User: The site I'm asking about puts opposite charges side by side. One stretch of target helix is crowded with acids, while arginines and a lysine stand close by, so a side chain that suits one spot may be repelled a short way along. The target is a BON domain-containing protein from Halanaerobiaceae, and the binder is a small helical protein rich in lysine and glutamate.
Target: MKTKKTDSIKNLQEKIDRDRNIGSYGIKVEEAAGDIIVTGIVDTLDELKYTENLLNALTANKKIEMAVSVSTDGAVTDDDSLLEVAEEIADNPELKDKINIRVNKGKVHLSGQVDQRELKEEAENTAAKARGVIAVENQIKVGTNARNEGVDDIFHSQVRNDEEE
Starting binder: SEKEKKVIKELKELVENHREFLKEQLEKLKKVRKKIIKKAKAGEYDRAFYVLLGKEPRILNKIGRQTVHFLRLVIETLAKLKQ

Backbone model:
Amino acid sequence: MKTKKTDSIKNLQEKIDRDRNIGSYGIKVEEAAGDIIVTGIVDTLDELKYTENLLNALTANKKIEMAVSVSTDGAVTDDDSLLEVAEEIADNPELKDKINIRVNKGKVHLSGQVDQRELKEEAENTAAKARGVIAVENQIKVGTNARNEGVDDIFHSQVRNDEEE
Amino acid sequence: SEKEKKVIKELKELVENHREFLKEQLEKLKKVRKKIIKKAKAGEYDRAFYVLLGKEPRILNKIGRQTVHFLRLVIETLAKLKQ
């Protein structure tokens, strides 16, 4: 644009370029039809999520169209990704031996049982940092007893709102 | 001048951001190297090789790429004073 991008888009591009985690990727920000369009290639799913979170924090109520993708380096196989995720999970004593991992075409499937929601989230974040991972499907169960989850579902409508209403 | 003060402020921010980045990456390297040594001492040589070949080069490559990017930003920022 001859008059340059709007001041808000110019500032956004500068903040991305200066970000110490993703600035070196050459991610580009443009405005089209009132939307913010972001293009680029990053190395991991974790970096893609980081980029999206950064942009959402900086753009205040504008819609963002993310055209940033994770690099698909053909040298990284599903077995390579599986091994990396498995090693990192095994190194965390709170996750060790609790998580089942499968990888198919860069999609990591997590299952198993943990006691805390934070541990389920940590397992997903660990998988997102591995090379070759483009998506994580997190089916880890949370709770002190996963078999009780079905019973709780049955009782939901019977228990709620006795106090409120 | 106000222009010079603004450019110097930008340079200070670039340097501090890069210093923090290096600090974070060196700490990651320290942890990776401790893990390599731990697995080697436990006789888990294949796993030690996996950590070495899988993790250390990625950290080193990120340091190199970001440092080149940092230098480009410094050059561009200093060029503002020549205009």
How do the two fit together?

Reply: A structure prediction model produced every pose and binding outcome we discuss here; none of it was measured in a laboratory. In the starting pose, two binder helices lie on the target. Helix 1 sets Lys35 against the target's Glu88 and Asp91, and Leu14 against its Arg18. Helix 2 brings Arg47, Lys55 and Arg58 to the acids Glu84, Glu87 and Glu88, while Arg65, Gln66 and His69 reach the target's Asp17 to Tyr25 region and Asp43.

User: Take L14R/R47Q first. Leu14 packs against the target's Arg18, and Arg47 pairs with its Glu87. We are deciding which designs to keep, so should this variant bind worse than the parent?

Reply: Yes, much worse, by the model's estimate, so the parent stays. The model finds no placement it trusts, which leaves no new contacts to read. A plausible reason is charge: L14R sets arginine facing arginine, and R47Q gives up a positive charge beside an acid. The round can't divide the blame between them.

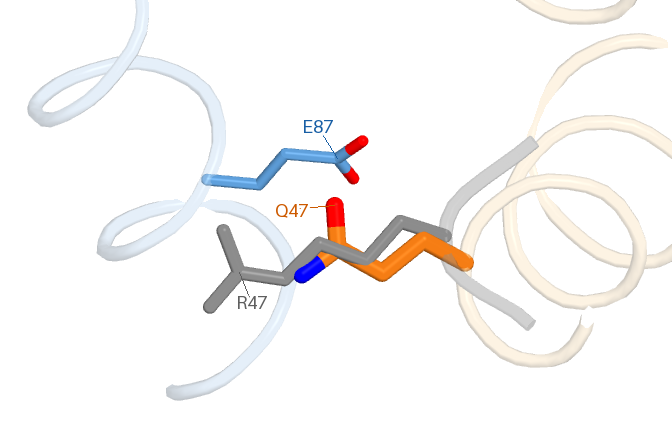
Close-up of R47Q with the target's Glu87; the old side chain is gray, the new one orange and the target blue. Here and below, any dashes link polar atoms that lie close in one sampled model; the discussion ignores those that don't recur across predictions.

User: Next is L52H, on helix 2. Leu52 has no steady contact with the target. How does the change affect affinity?

Reply: It probably raises it, and L52H joins the parent. His52 now packs on the target's Glu87, and neighbouring Val51 packs on its Leu83 and Glu84. There is a cost: Lys39 and Arg47 lose their salt bridges with Glu87, and Tyr50 loses a hydrogen bond to the backbone of Asp80. Perhaps a polar ring simply suits the edge of an acidic patch better than leucine does.

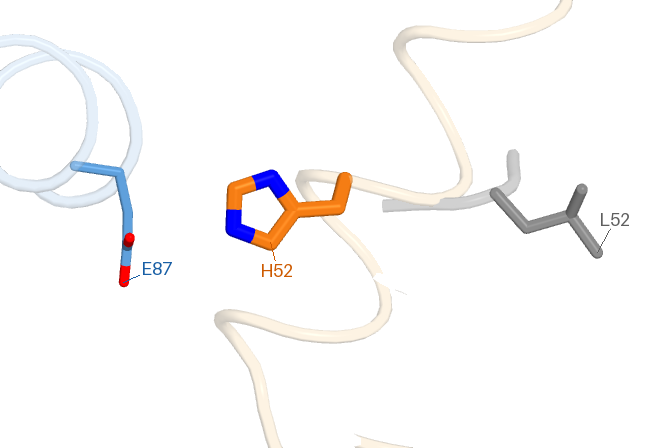
Close-up of L52H with the target's Glu87, the old binder laid onto the new pose.

User: K62H is also on helix 2, where Lys62 forms a salt bridge with the target's Glu47. Is this variant worth pursuing for binding?

Reply: Not for binding; the prediction is about level with the parent, which stays. His62 gives up the salt bridge but hydrogen-bonds to the backbone of the target's Asn21. Gln66 also picks up hydrogen bonds to the backbone of Asp19 and Arg20, and Lys55 pairs with Glu84. These gains may offset the lost charge pair.

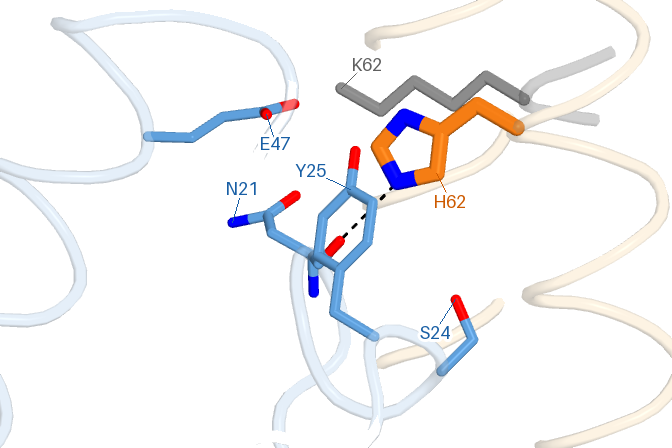
Close-up of K62H with the target's Asn21, Ser24, Tyr25 and Glu47.

User: Now Q66D. Gln66 hydrogen-bonds to the target's Ser24, and aspartate is shorter and negatively charged. Judge the variant: does binding drop?

Reply: Yes, the model expects it to drop, and the parent keeps Gln66. The contacts don't explain why. Asp66 still hydrogen-bonds to Ser24, and Lys62 even gains a hydrogen bond to the target's Tyr25.

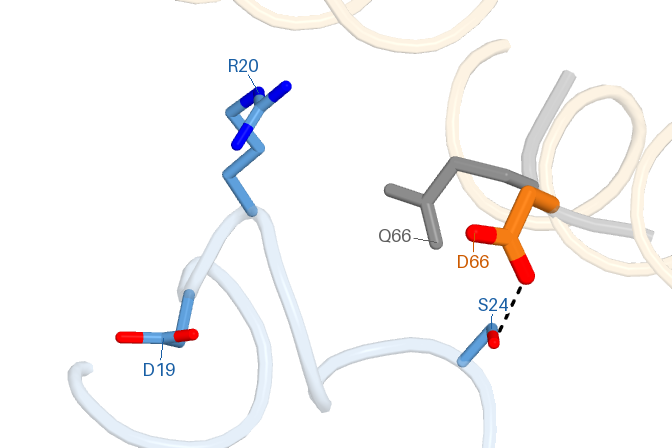
Close-up of Q66D with the target's Asp19, Arg20 and Ser24.

User: K35E/Q66I returns to that position and adds one on helix 1, where Lys35 pairs with the target's Asp91. Does the variant bind more tightly than the parent?

Reply: No, far less tightly, according to the prediction, and neither change is kept. Glu35 has no steady contact, and Ile66 only grazes Arg20 and Ser24, without the hydrogen bond. K35E puts a negative charge where the target is already negative, which probably hurts, but the two changes came together and their shares are unknown.

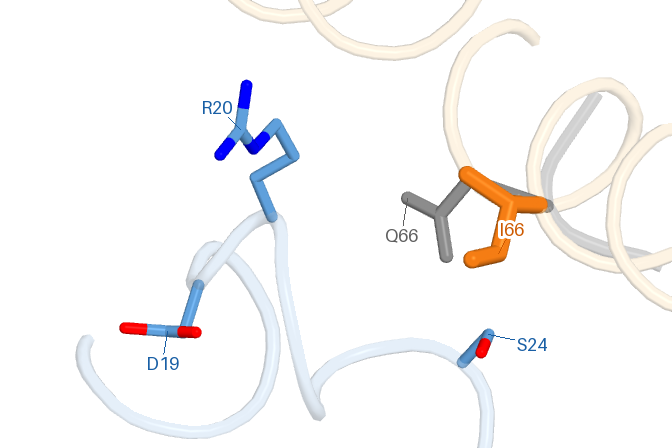
Close-up of Q66I with the target's Asp19, Arg20 and Ser24.

User: H69T is near the end of the helix 2 contact. His69 packs on the target's Gly23 and Ser24 and hydrogen-bonds to the backbone of Asp17 and Gly23. Would you expect this variant to bind worse than the parent?

Reply: Yes, worse in the model's ranking, so His69 stays. Thr69 still packs on Ser24 but loses both backbone hydrogen bonds and the contact with Gly23. The smaller side chain probably can't cover the same ground. His52 gains a hydrogen bond to Glu87, which evidently doesn't make up for it.

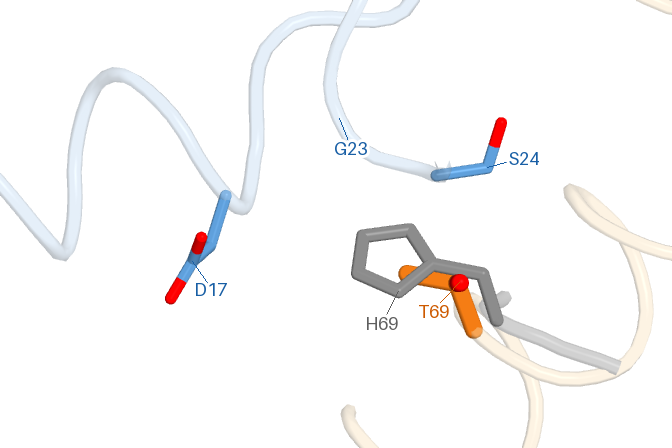
Close-up of H69T with the target's Asp17, Gly23 and Ser24.

User: A48L/L73M alters two helix 2 positions. Ala48 sits near the target's Leu83 and Glu87 with little contact, and Leu73 packs on its Arg18. What happens to affinity?

Reply: It probably goes up, and both changes enter the parent. Leu48 packs properly on Leu83 and Glu87, while Met73 shifts to Asp17. Lys35 now packs on Glu87 and pairs with it, and Lys55 pairs with Glu84. The larger greasy side chain at 48 is a likely contributor, but this round doesn't separate it from L73M.

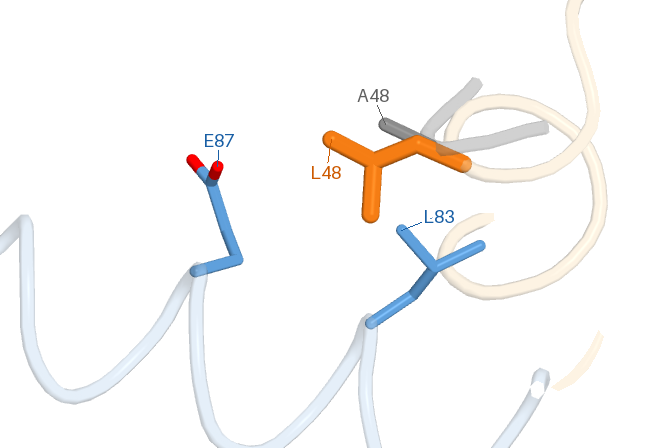
Close-up of A48L with the target's Leu83 and Glu87.

User: H18Y/M73L puts leucine back at 73 and changes His18 on helix 1, which has no steady contact. Is it worth pursuing for binding?

Reply: No, it is predicted to bind worse, and the parent keeps His18 and Met73. Leu73 returns to Arg18 and leaves Asp17, Tyr18 touches nothing steadily, and Gln66 loses a hydrogen bond to the backbone of Ser24. That loss may matter, but the round can't say which change is responsible.

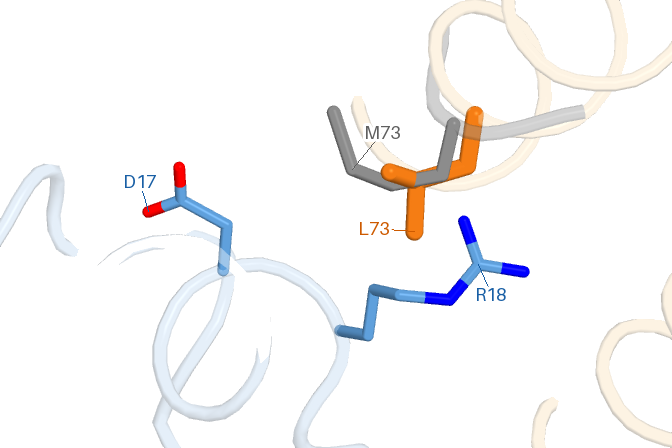
Close-up of M73L with the target's Asp17 and Arg18.

User: K35H tests Lys35 alone. In the current parent it packs on the target's Glu87 and pairs with Glu87, Glu88 and Asp91. Does binding drop?

Reply: Yes, the computed ranking falls, and lysine stays. His35 only skims Glu87 and Asp91, and all three salt bridges are gone. Histidine is shorter and mostly uncharged at neutral pH, so it is probably a poor stand-in for lysine among these acids.

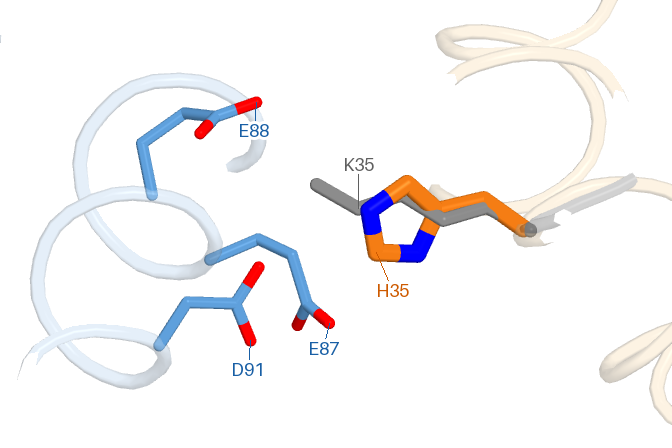
Close-up of K35H with the target's Glu87, Glu88 and Asp91.

User: L14D/R65Y spans both helices. Leu14 packs on the target's Arg18; Arg65 hydrogen-bonds to its Tyr25 and pairs with its Asp43. Does this variant bind more tightly than the parent?

Reply: No, about as tightly, by prediction, so the parent is unchanged. Asp14 forms a salt bridge with Arg18, while Tyr65 loses both of Arg65's contacts and lightly touches Ser24. A gain at one end may be cancelling a loss at the other, though only separate tests could show that.

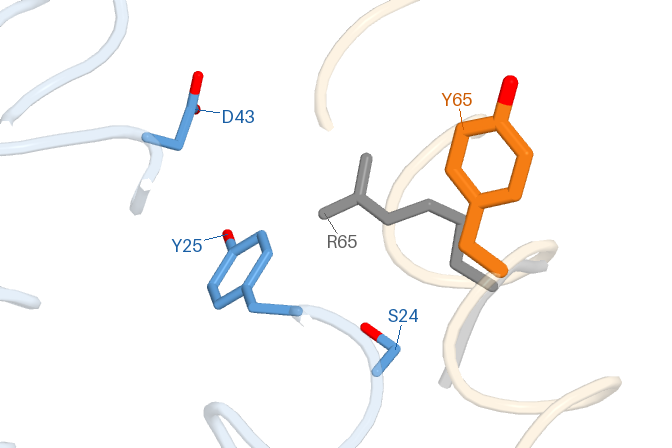
Close-up of R65Y with the target's Ser24, Tyr25 and Asp43.

User: K55E/R58K concerns two basic residues on helix 2. Lys55 pairs with the target's Glu84 and Glu88; Arg58 packs on its Arg131, like charge against like. Should the pair bind worse than the parent?

Reply: Yes, much worse, the model suggests, and both originals stay. Glu55 now faces Glu84 and Glu88 with the same charge, a likely source of repulsion. Lys58 still packs on Arg131, and Gln66 loses its backbone hydrogen bond to Ser24. K55E looks the more damaging change, but that is inference.

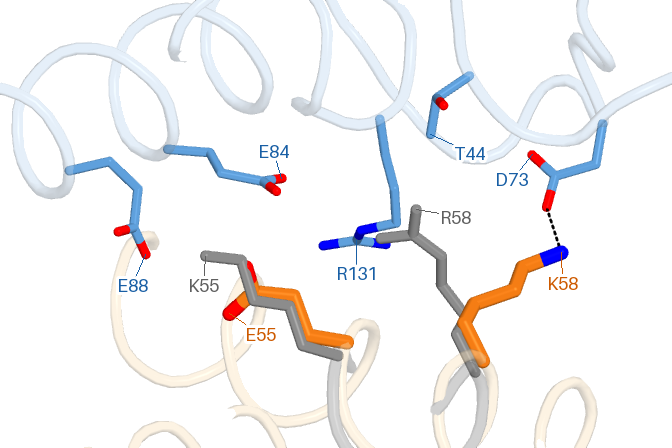
Close-up of K55E/R58K with the target's Thr44, Asp73, Glu84, Glu88 and Arg131.

User: V51S/K55N makes position 55 neutral instead, and swaps Val51, which packs on the target's Asp80, Leu83 and Glu84, for a small polar residue. How does that affect affinity?

Reply: It probably lowers it a great deal, and the parent stands. Ser51 and Asn55 both turn to Arg131 with hydrogen bonds, but Val51's packing and Lys55's salt bridges disappear. Arg65 and Gln66 also lose hydrogen bonds to Tyr25 and Ser24. New polar contacts, including a salt bridge from Glu10 to Arg18, don't seem to compensate.

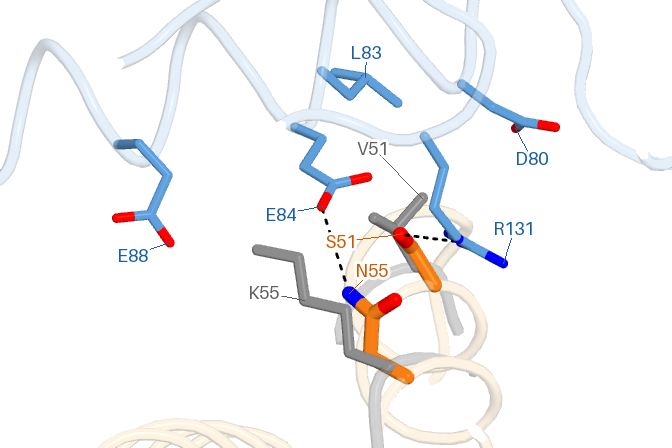
Close-up of V51S/K55N with the target's Asp80, Leu83, Glu84, Glu88 and Arg131.

User: E24A is a single change on helix 1, where Glu24 forms a salt bridge with the target's Arg20. Is it worth pursuing for binding?

Reply: No, the model has it binding worse, so Glu24 stays. Ala24 makes no steady contact. Losing an acid that answers a target arginine is the simplest explanation.

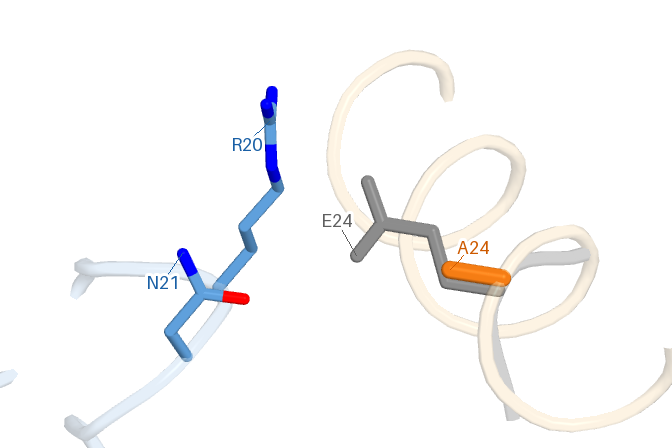
Close-up of E24A with the target's Arg20 and Asn21.

User: R58F revisits Arg58, still packed against the target's Arg131 with matching charge. Judge it: does binding drop?

Reply: No, it is predicted to climb, and Phe58 joins the parent. The ring packs on both Asp43 and Arg131, and Lys62 gains a salt bridge with Asp43, although Arg65 loses its hydrogen bond to Tyr25. An aromatic ring can lie against arginine without the charge repulsion, which probably helps.

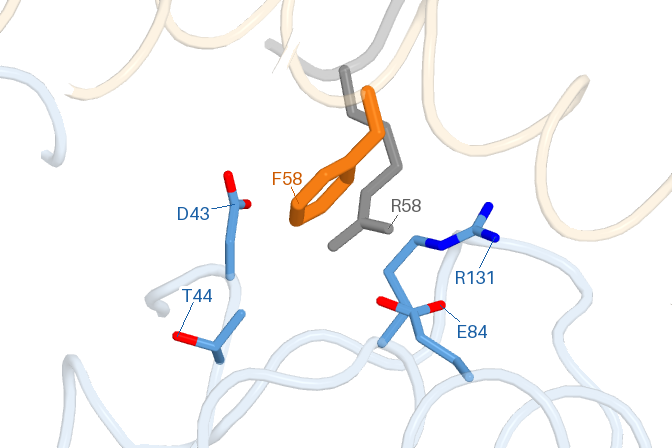
Close-up of R58F with the target's Asp43, Thr44, Glu84 and Arg131.

User: L48E replaces the leucine that packs on the target's Glu87. Does this variant bind more tightly than the parent?

Reply: No, less tightly, on the model's reckoning, and Leu48 remains. Glu48 packs on Leu83 but brings its negative charge close to Glu87, a likely penalty. Arg47 loses a hydrogen bond to the target's Thr77, while Arg65 regains contact with Ser24 and Tyr25.

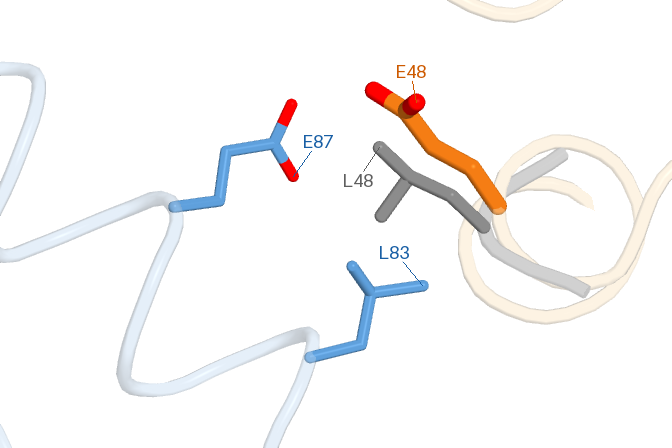
Close-up of L48E with the target's Leu83 and Glu87.

User: F21Y/E27P is on helix 1. Phe21 only brushes the target's Arg20 and Asn21, and Glu27 touches nothing steadily. Proline often disrupts helices, too. Would this variant bind worse than the parent?

Reply: No, better, the prediction says, and both changes are carried forward. Tyr21 now packs on Arg20 and Asn21, perhaps because its hydroxyl suits this polar spot. Pro27 makes no steady contact, so its part is unclear. Elsewhere, Lys31 gains a salt bridge with Glu88, while Lys62 packs on Asp43 but loses its salt bridge there and its hydrogen bond to Tyr25.

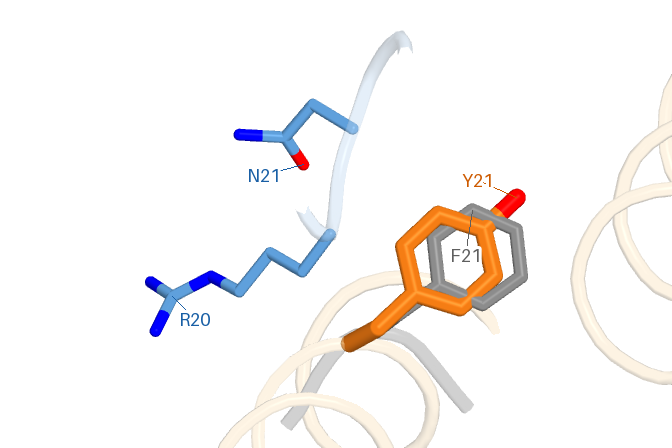
Close-up of F21Y with the target's Arg20 and Asn21.

User: Which design is the overall best, then?

Reply: The one from that last round, combining L52H, A48L/L73M, R58F and F21Y/E27P. It is predicted to bind far better than the starting binder, with a confidently modelled interface, though whether it really binds is unknown.
Final binder: SEKEKKVIKELKELVENHREYLKEQLPKLKKVRKKIIKKAKAGEYDRLFYVHLGKEPFILNKIGRQTVHFLRMVIETLAKLKQ

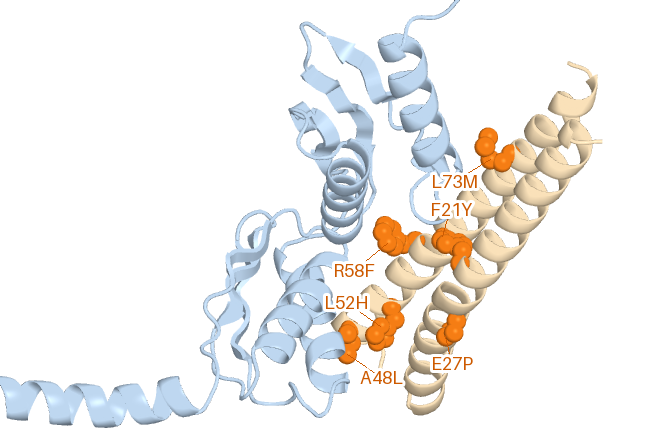
The whole final complex, target pale blue and binder pale orange, with the side chains that differ from the start as orange spheres.

User: What does this target want from a binder?

Reply: The predictions favor matching each side chain to its immediate neighbours. Facing the target's Glu84, Glu87, Glu88 and Asp91, they favor lysine at binder positions 35 and 55. Histidine at 35 did worse on its own; glutamate at either position, and asparagine at 55, appeared only in pairs that fared far worse.

Between those lysines, the binder needs some grease. Leucine at 48 beats glutamate, and its arrival alongside L73M came with a gain. Valine at 51 packs on Asp80 and Leu83, though its one replacement was tested together with K55N. Histidine at 52 is favored over leucine beside Glu87.

Near Arg131, a phenylalanine at 58 is preferred to arginine. Toward Arg20, Glu24 was worth keeping when tested, although its salt bridge is absent from the final pose, and Tyr21 is promising but untested apart from E27P. At the far end, keep Gln66 and His69 for their hydrogen bonds around Asp17 to Ser24. Position 62 looks more tolerant, since histidine matched lysine there.

Above all, avoid adding acids opposite the acidic helix, and don't count on new hydrogen bonds to repay lost packing and salt bridges.